Substitutions in a minibinder against OhrA

Target sequence: MTTELYTATVSATATGVTSDDGVLSLSVREPAELGGPGEATNPEQLMAAALSSCLVESLRIALGTVGGSVDELAVKGTVVLTDSDASGYDAKFALSVSLPGTDNPEAVLAQATSICPFLKVIDAVDVTLE

Starting binder sequence: GRPHVRVDKKFREIGAVYMLMSQKAGRVSEALVERILRDPERVMREMGASEDERERILAILARFDEESREKLREFGRKSQ

Folding the sequences together gives this model.
């Protein structure tokens, strides 16, 4: 049995994204590194933000189960866009996780990634524990 | 330098077992890990895991290789 808990719908055009509820409304432009005008977000930043924020929430839950502090929890997400003759455009994901004051940070990471829905969609991601 | 972890399905499944143990037992020890690896259904019932939780975790444990078992033991040792 599957229960639907929440649905978000976002429309994208060449210049931006807008959610049906209006909460998300952002301009989107190619970065200068790819020949665009820059000065706006891009799909790489949006994916890094989605992965990082999802993992932050999952880490808060994991720390709660072991009584750990969430005060200085931090996640940095990196998306690297590459182009190769073999496959064209590819994206590589990496995360940097900081859990200061946590005695068993790898176990907390394992707990968090077991419940983070976005990491279940990605085949694998490399994580550096700071 | 800094610890580097490849987070894939195997790592996430180890985490799911550890998550259940932490939620139900509060403190996860190496002894508790050894007990669940040896007799998972009984240990999960003793901890108060629901039928749905037990079915899910049993399926995960059936997929554990020796590396996954050792990683879970390591988590138990470090949690004291």
């Amino acid at each position: 049995m599957t229960t639907e808990l929440y649905t978000a719908t976002v429309s994208a055009t060449a210049t931006g994204v807008t959610s049906d509820d209006g909460v998300l409304s952002l301009s989107v432009r190619e970065p200068a590194e790819l020949g665009g005008p820059g000065e706006a977000t891009n799909p790489e930043q949006l994916m890094a933000a989605a992965l990082s924020s999802c993992l932050v929430e999952s880490l808060r839950i994991a720390l709660g189960t072991v009584g750990g502090s969430v005060d200085e929890l931090a996640v940095k997400g990196t998306v690297v866009l590459t182009d190769s003759d073999a496959s064209g455009y590819d994206a590589k994901f990496a995360l940097s996780v900081s859990l200061p004051g946590t005695d068993n940070p790898e176990a907390v990471l394992a707990q968090a990634t077991s419940i983070c829905p976005f990491l279940k969609v990605i085949d694998a991601v490399d994580v550096t524990l700071e | 330098g800094r610890p580097h972890v490849r987070v894939d399905k195997k790592f996430r499944e180890i985490g799911a077992v550890y998550m259940l143990m932490s939620q139900k037992a509060g403190r996860v020890s190496e002894a508790l890990v050894e007990r669940i690896l040896r007799d998972p259904e009984r240990v999960m019932r003793e901890m108060g895991a629901s039928e749905d939780e037990r079915e899910r975790i049993l399926a995960i444990l059936a997929r554990f290789d020796e590396e996954s078992r050792e990683k879970l033991r390591e988590f138990g040792r470090k949690s004291q």

The target is the organic hydroperoxide resistance protein OhrA from Actinomycetes, possibly a single domain of it. The site combines a strand running from V125 to L129, a helical stretch from E106 to K120, their adjoining loops, and nearby T65 and V66. The 80-residue binder pairs its first strand with the target strand and lays its first and fifth helices against the helical surface. Every structure and binding call here comes from prediction, and none has been measured. Each step modifies the incumbent, the best design so far, and is compared with it.

Step 1 is S22V, in the binder's first helix, where serine only grazes target T65, V66 and Q111. The variant is more likely to bind, by the model. V22 packs against T65, and elsewhere binder K71 now packs against target E106. Valine's methyl groups probably give the threonine a better nonpolar partner than serine does. S22V is carried forward.

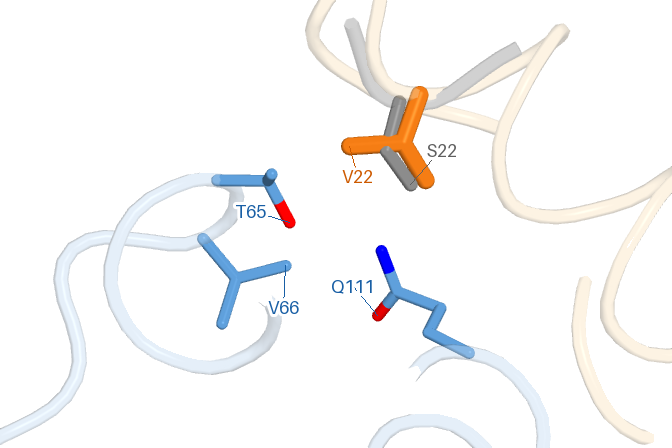
S22V with target T65, V66 and Q111, showing the old side chain in gray, the new one in orange and target residues in blue. Dashes in these pictures mark polar contacts in a single prediction; the text follows the consensus of the predictions, so the two can differ.

Step 2 makes M19V, a turn earlier in that helix, replacing a methionine that lies against target T65, Q111 and I115. The substitution is expected to hurt. V19 retains only Q111, although binder R6 picks up contact with target A124. Valine seems too short to reach across this patch. M19 stays.

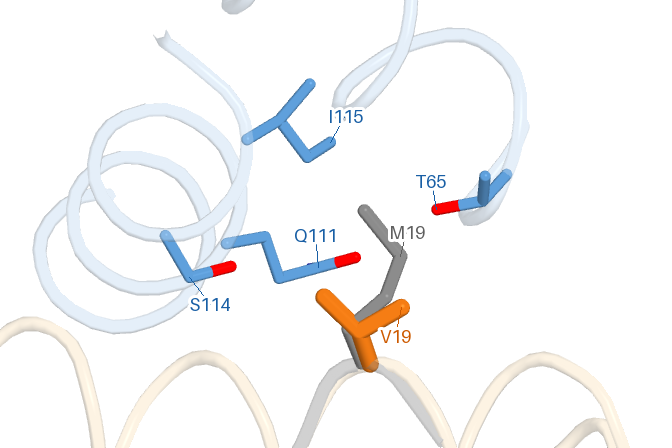
M19V with target T65, Q111, S114 and I115.

Step 3 is P3H, in the binder's strand. The proline packs against target L129 and makes a backbone hydrogen bond with it. A stronger binder is expected. H3 keeps both interactions and adds a hydrogen bond to target E106, while binder R2 loses its packing on target E130. The new bond may contribute, but the benefit could simply come from removing proline, whose ring restricts the backbone and generally suits strands poorly. P3H joins the incumbent.

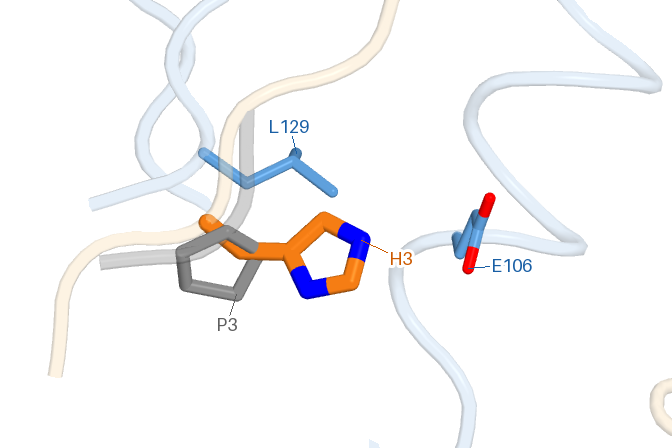
P3H with target E106 and L129.

Step 4 combines F11L and V22L in the first helix. F11 covers target E106, L109 and A110, and V22 rests on T65. By the model, this design is far less likely to bind. It has no reliable predicted placement on the target, so there are no new contacts to interpret. Leucine may fail to fill the ring's space at 11 or may be too long at 22, and the pair cannot separate these possibilities. Both are dropped.

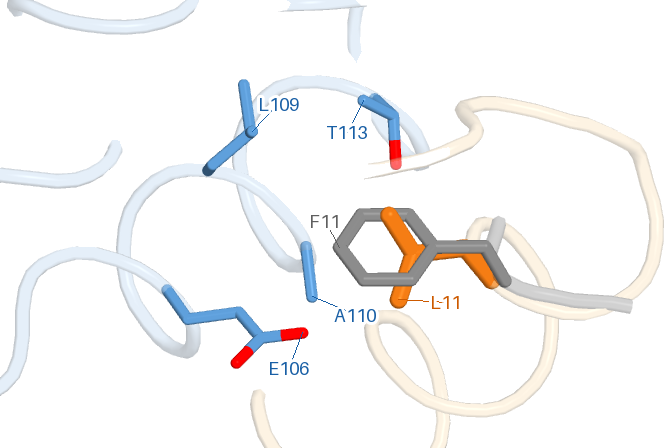
F11L with target E106, L109, A110 and T113.

Step 5 pairs M19H with S79N. In the incumbent, M19 packs against target Q111 and I115, while S79, in the fifth helix, hydrogen-bonds to target N104. Together the substitutions are expected to help. H19 preserves the packing and adds a hydrogen bond to Q111, N79 keeps the bond to N104, and binder H3 now also packs on E106. Histidine plausibly suits a patch where an amide sits beside a hydrocarbon side chain, since it offers polar nitrogens on a flat ring. The gain belongs to the pair, and both are carried forward.

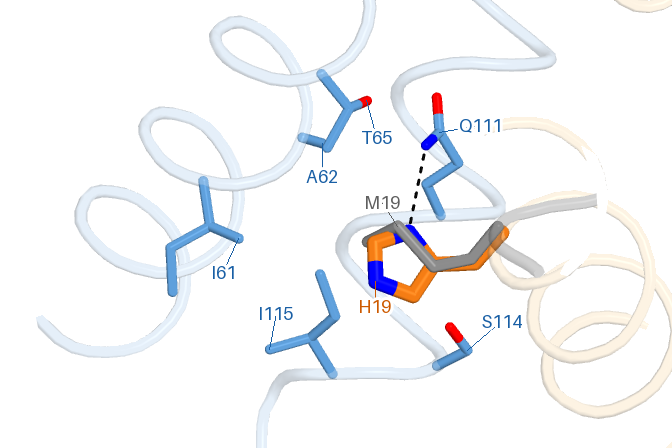
M19H with target residues including T65, Q111, S114 and I115.

Step 6 makes A16V and H19E in the first helix. A16 just brushes target S114, while H19 bonds to Q111 and packs against Q111 and I115. The result is expected to be a weaker binder. V16 packs on S114, and E19 keeps a bond to Q111 but loses the ring's packing. Binder V7 also loses its packing on target V125. A hydrogen bond alone may be insufficient at 19, or the branched valine may crowd the helix. Neither is kept.

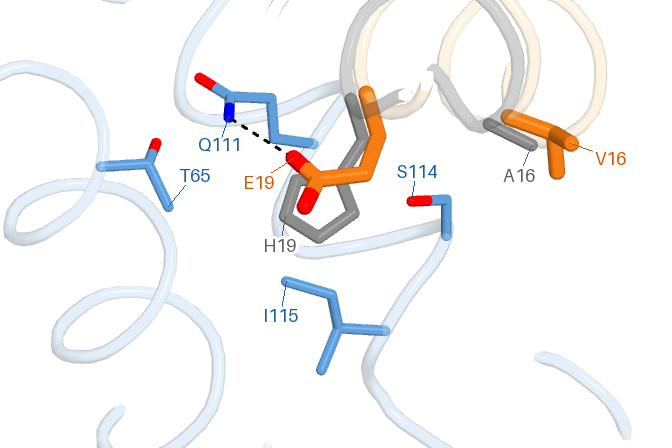
H19E and A16V with target T65, Q111, S114 and I115.

Step 7 changes the binder's strand with V5Q and V7N. V5 packs against target E106 and L109, and V7 against T113, V125 and V127. Their backbones pair with V127 and V125, respectively. The substitutions are expected to hurt badly. Q5 now bonds to the V125 backbone and lies against D126, while N7 bonds to the backbones of L119 and I122. The original strand pairing disappears, including binder H3's link to L129, as does the salt bridge from binder R2 to E130. The amides apparently find polar partners by displacing the strand from its largely nonpolar bed, and a new salt bridge from binder R12 to D123 does not compensate. Both valines stay.

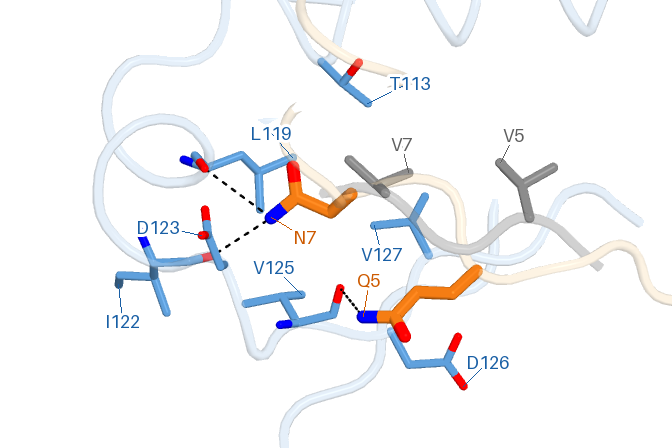
V7N and V5Q with target residues including L119, I122, V125, D126 and V127.

Step 8 is V7W alone, replacing the valine that sits against target T113, V125 and V127. The model makes this variant much less likely to bind. W7 touches those residues and L119 as well, but the backbone bonds from binder 7 to V125 and binder 5 to V127 are gone, and binder R12 loses its packing on L119. The large ring probably wedges the strands apart, so extra side-chain contact comes at the expense of backbone pairing. V7 stays.

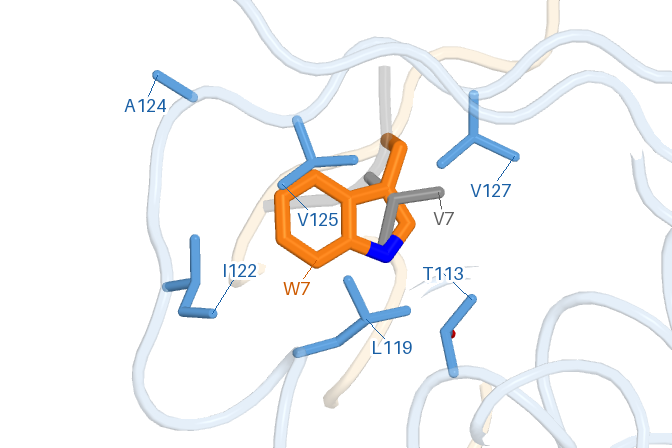
V7W with target residues including T113, L119, V125 and V127.

Step 9 combines K9Q in the first helix with E74V in the fifth. K9 has only marginal contact with target D123, and E74 sits near the similarly charged target E106. Predicted binding is about the same. Q9 remains marginal, and V74 makes no consistent target contact. Both positions seem peripheral, and the incumbent is unchanged.

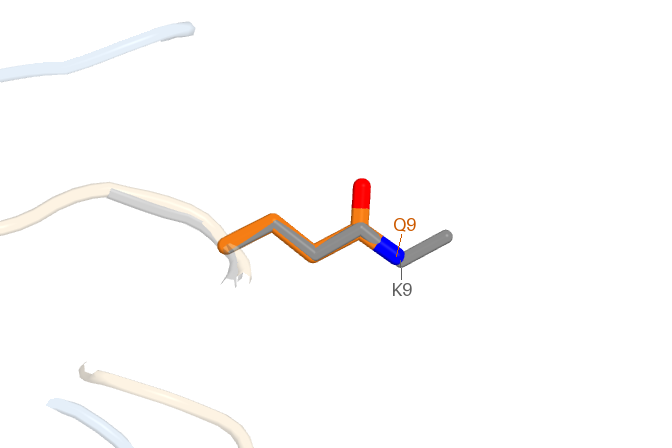
K9Q, with no target residue near enough to be drawn.

Step 10 makes H19F and K71M. H19 bonds to target Q111 and packs against Q111 and I115, while K71, in the fifth helix, packs against and forms a salt bridge with target E106. A much weaker binder is expected. F19 packs on T65, Q111 and I115 but cannot form histidine's hydrogen bond, and M71 scarcely reaches E106. Losing these polar interactions is a plausible cause, although the share of each substitution is unknown. Both are rejected.

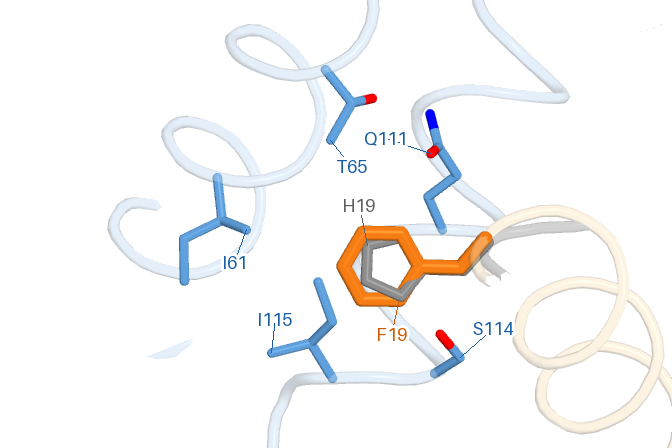
H19F with target I61, T65, Q111, S114 and I115.

Step 11 pairs F11Y with Y18D in the first helix. F11 lies on target E106, L109 and A110, and Y18 on A107 and Q111. The variant is less likely to bind, by the model. Y11 shifts to A110 and T113, while D18 bonds to Q111 but leaves A107. Binder V5 trades its packing on E106 and L109 for V127, and V7 loses its packing on V125. The added hydroxyl may unsettle the nonpolar cluster, and aspartate offers less covering surface than tyrosine, so either could be responsible. Neither is kept.

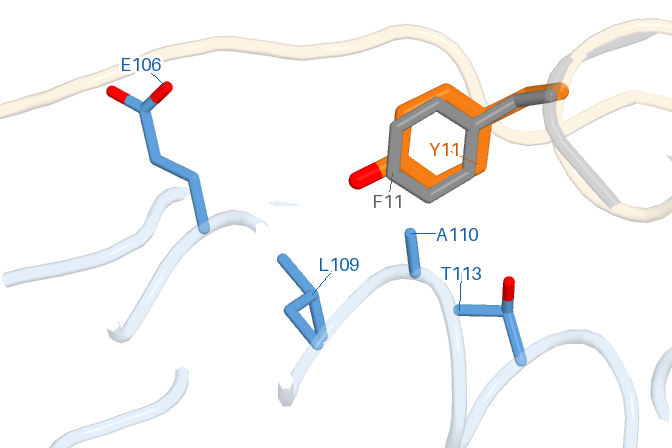
F11Y with target E106, L109, A110 and T113.

Step 12 is E74A, removing the binder's negative charge near target E106. It is expected to make little difference. A74 has no lasting contact with the target, and binder K71 loses its packing on E106. Any repulsion between the glutamates appears to cost little, perhaps because water screens it. E74 stays.

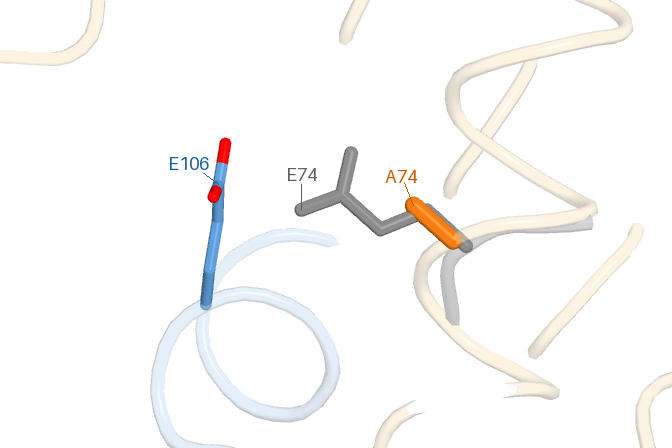
E74A with target E106.

Step 13 is G15N, where the binder's first helix passes target A110, Q111 and S114 and the glycine makes only faint contact. This is expected to hurt severely. The model cannot place the variant confidently on the target. A likely explanation is that glycine lets the helices approach closely, leaving no room for asparagine. G15 stays.

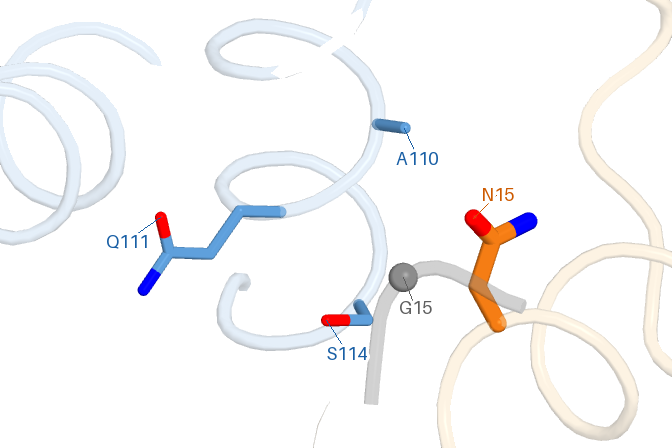
G15N with target A110, Q111 and S114.

Step 14 makes D8N in the loop after the binder's strand, where aspartate skims target D123 and A124. The design is about as likely to bind as the incumbent, by the model. N8 skims the same residues, suggesting that charge matters little at this distance. The substitution is not adopted.

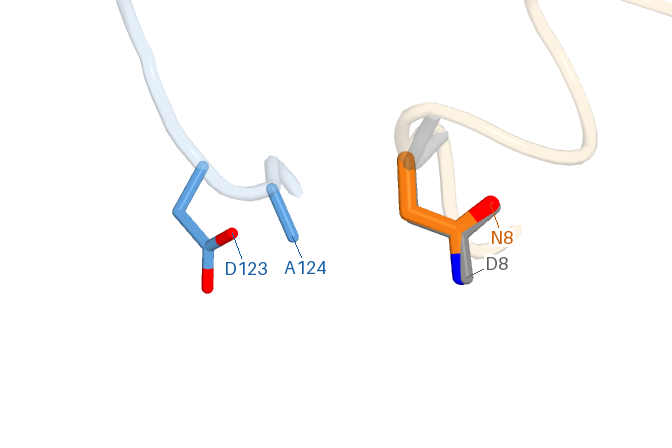
D8N with target D123 and A124.

Step 15 is H3R. The binder's histidine packs against target E106 and L129, bonds to E106, and pairs with the L129 backbone. Expected binding is essentially unchanged. R3 keeps the L129 interactions but loses those with E106, despite its positive charge. The bond to E106 therefore looks dispensable, which supports the idea that replacing proline is what matters here. H3 stays.

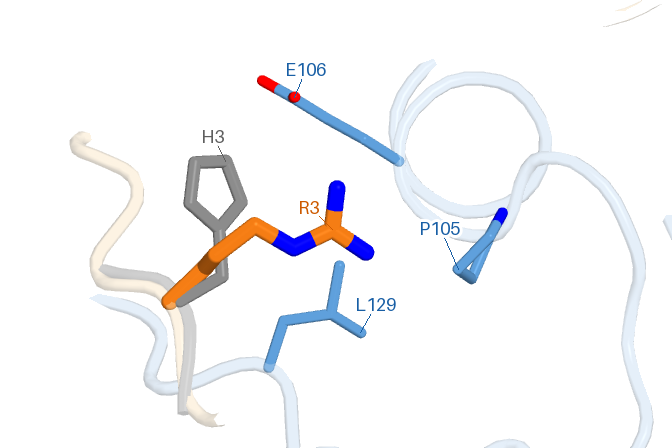
H3R with target P105, E106 and L129.

Step 16 makes R12L in the first helix. The arginine stretches along target T113, L119 and K120 and hydrogen-bonds to the L119 backbone. The model makes the variant less likely to bind. L12 packs against the same residues without the hydrogen bond, and binder V7 loses its packing on V125. Leucine seems to replace arginine's hydrocarbon stem but not the anchoring provided by its polar tip. R12 stays.

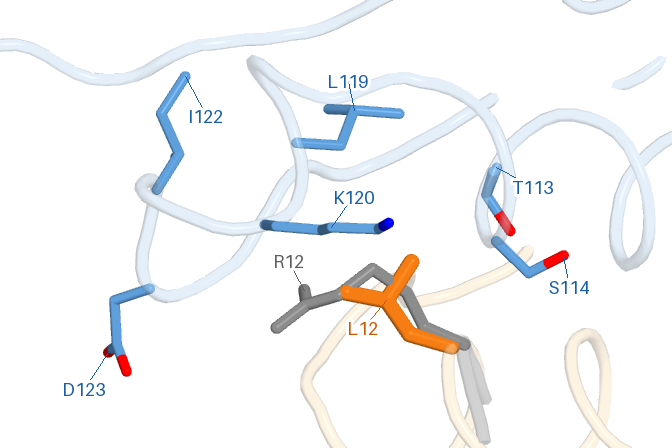
R12L with target residues including T113, L119 and K120.

Step 17 is E74R, reversing the binder's charge near target E106. It is expected neither to help nor to hurt appreciably. R74 forms no persistent target contact, and binder K71 again loses its packing on E106. An opposite charge evidently does not guarantee a salt bridge. The incumbent stands.

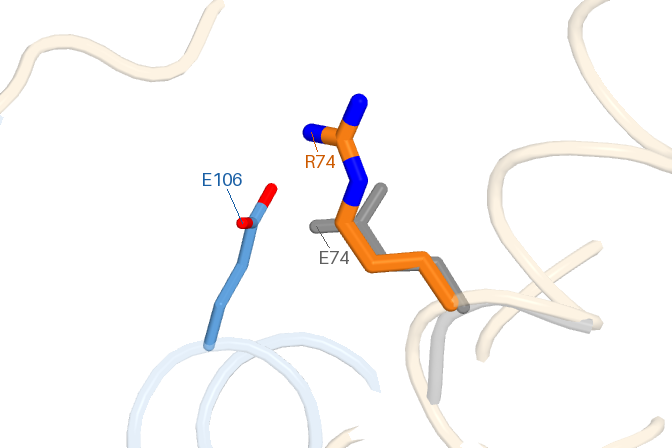
E74R with target E106.

Step 18 combines V5T and F11R. Both original binder residues pack against target E106 and L109, with F11 also covering A110 and V5 pairing with the V127 backbone. The design is expected to be a far weaker binder. T5 keeps the backbone bond but loses the packing, R11 finds no stable target contact, and binder V7 loses its packing on V125. Binder K78 gains a salt bridge to E106. Together the polar replacements probably dismantle the nonpolar cluster around L109, which that bridge cannot offset. Both are dropped.

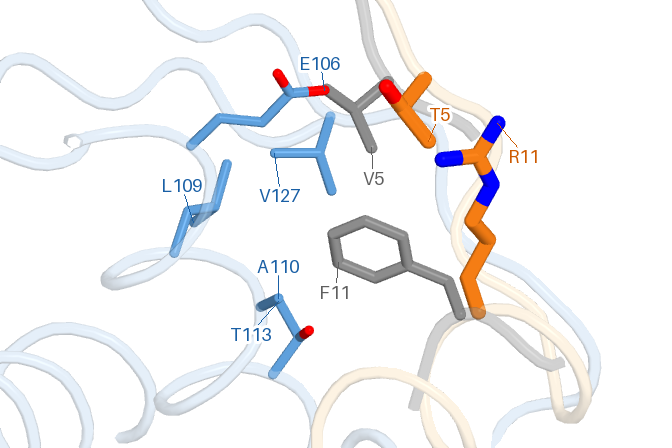
V5T and F11R with target E106, L109, A110, T113 and V127.

Step 19 is G15A, adding a methyl group where the binder's glycine lightly touches target A110, Q111 and S114. A weaker binder is expected. A15 packs on A110, the backbones of binder 15 and 16 bond to S114, and binder R12 gains bonds to the I122 and D123 backbones. However, binder V7, F11 and R12 lose their packing on V125, L109 and T113, respectively. Even a methyl seems enough to shift the helix and loosen its neighbors. G15 stays.

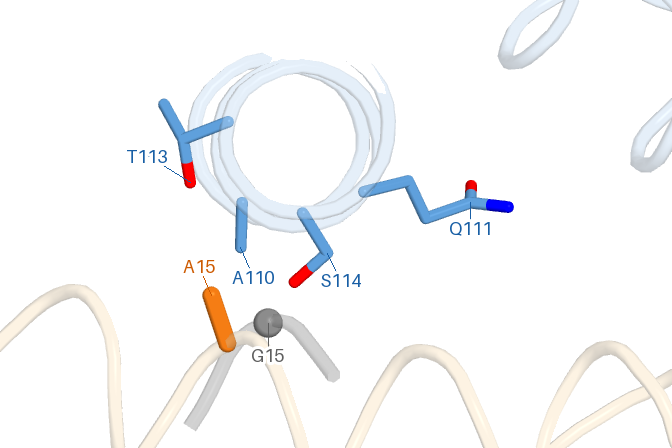
G15A with target A110, Q111, T113 and S114.

The best design overall is the incumbent from step 5, carrying P3H, M19H, S22V and S79N. Its interface is confidently predicted, and by the model it is far more likely to bind than the starting design.

Final binder sequence: GRHHVRVDKKFREIGAVYHLMVQKAGRVSEALVERILRDPERVMREMGASEDERERILAILARFDEESREKLREFGRKNQ

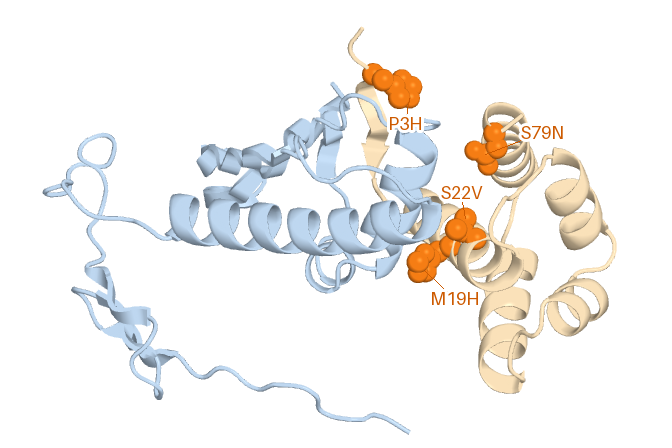
The whole final complex, with the target in pale blue, the binder in pale orange and side chains that differ from the start as orange spheres.

Against this target, the predictions favor a binder strand whose positions 3, 5 and 7 pair with the backbones of target L129, V127 and V125. Histidine or arginine serves at 3, while compact valines suit 5 and 7. Binder F11 completes the nonpolar cluster at target L109 and A110, although it is only ever replaced alongside another residue. In the same helix, the predictions favor glycine at 15, arginine at 12 to reach the L119 backbone, and valine at 22 against T65. At 19, the favored design has a histidine that both packs and hydrogen-bonds at Q111. It also retains Y18 against target A107 and Q111, K71 and F75 at E106, and a polar residue at 79 facing N104, though their separate contributions are untested.

The predictions disfavor bulk at binder position 7, either side chain tried at 15, a short valine at 19, and polar replacements across the cluster formed by 5, 7 and 11. Charge changes at 8, 9 and 74 offer no evident gain. New contacts are best avoided when they come at the cost of strand pairing or close helix packing.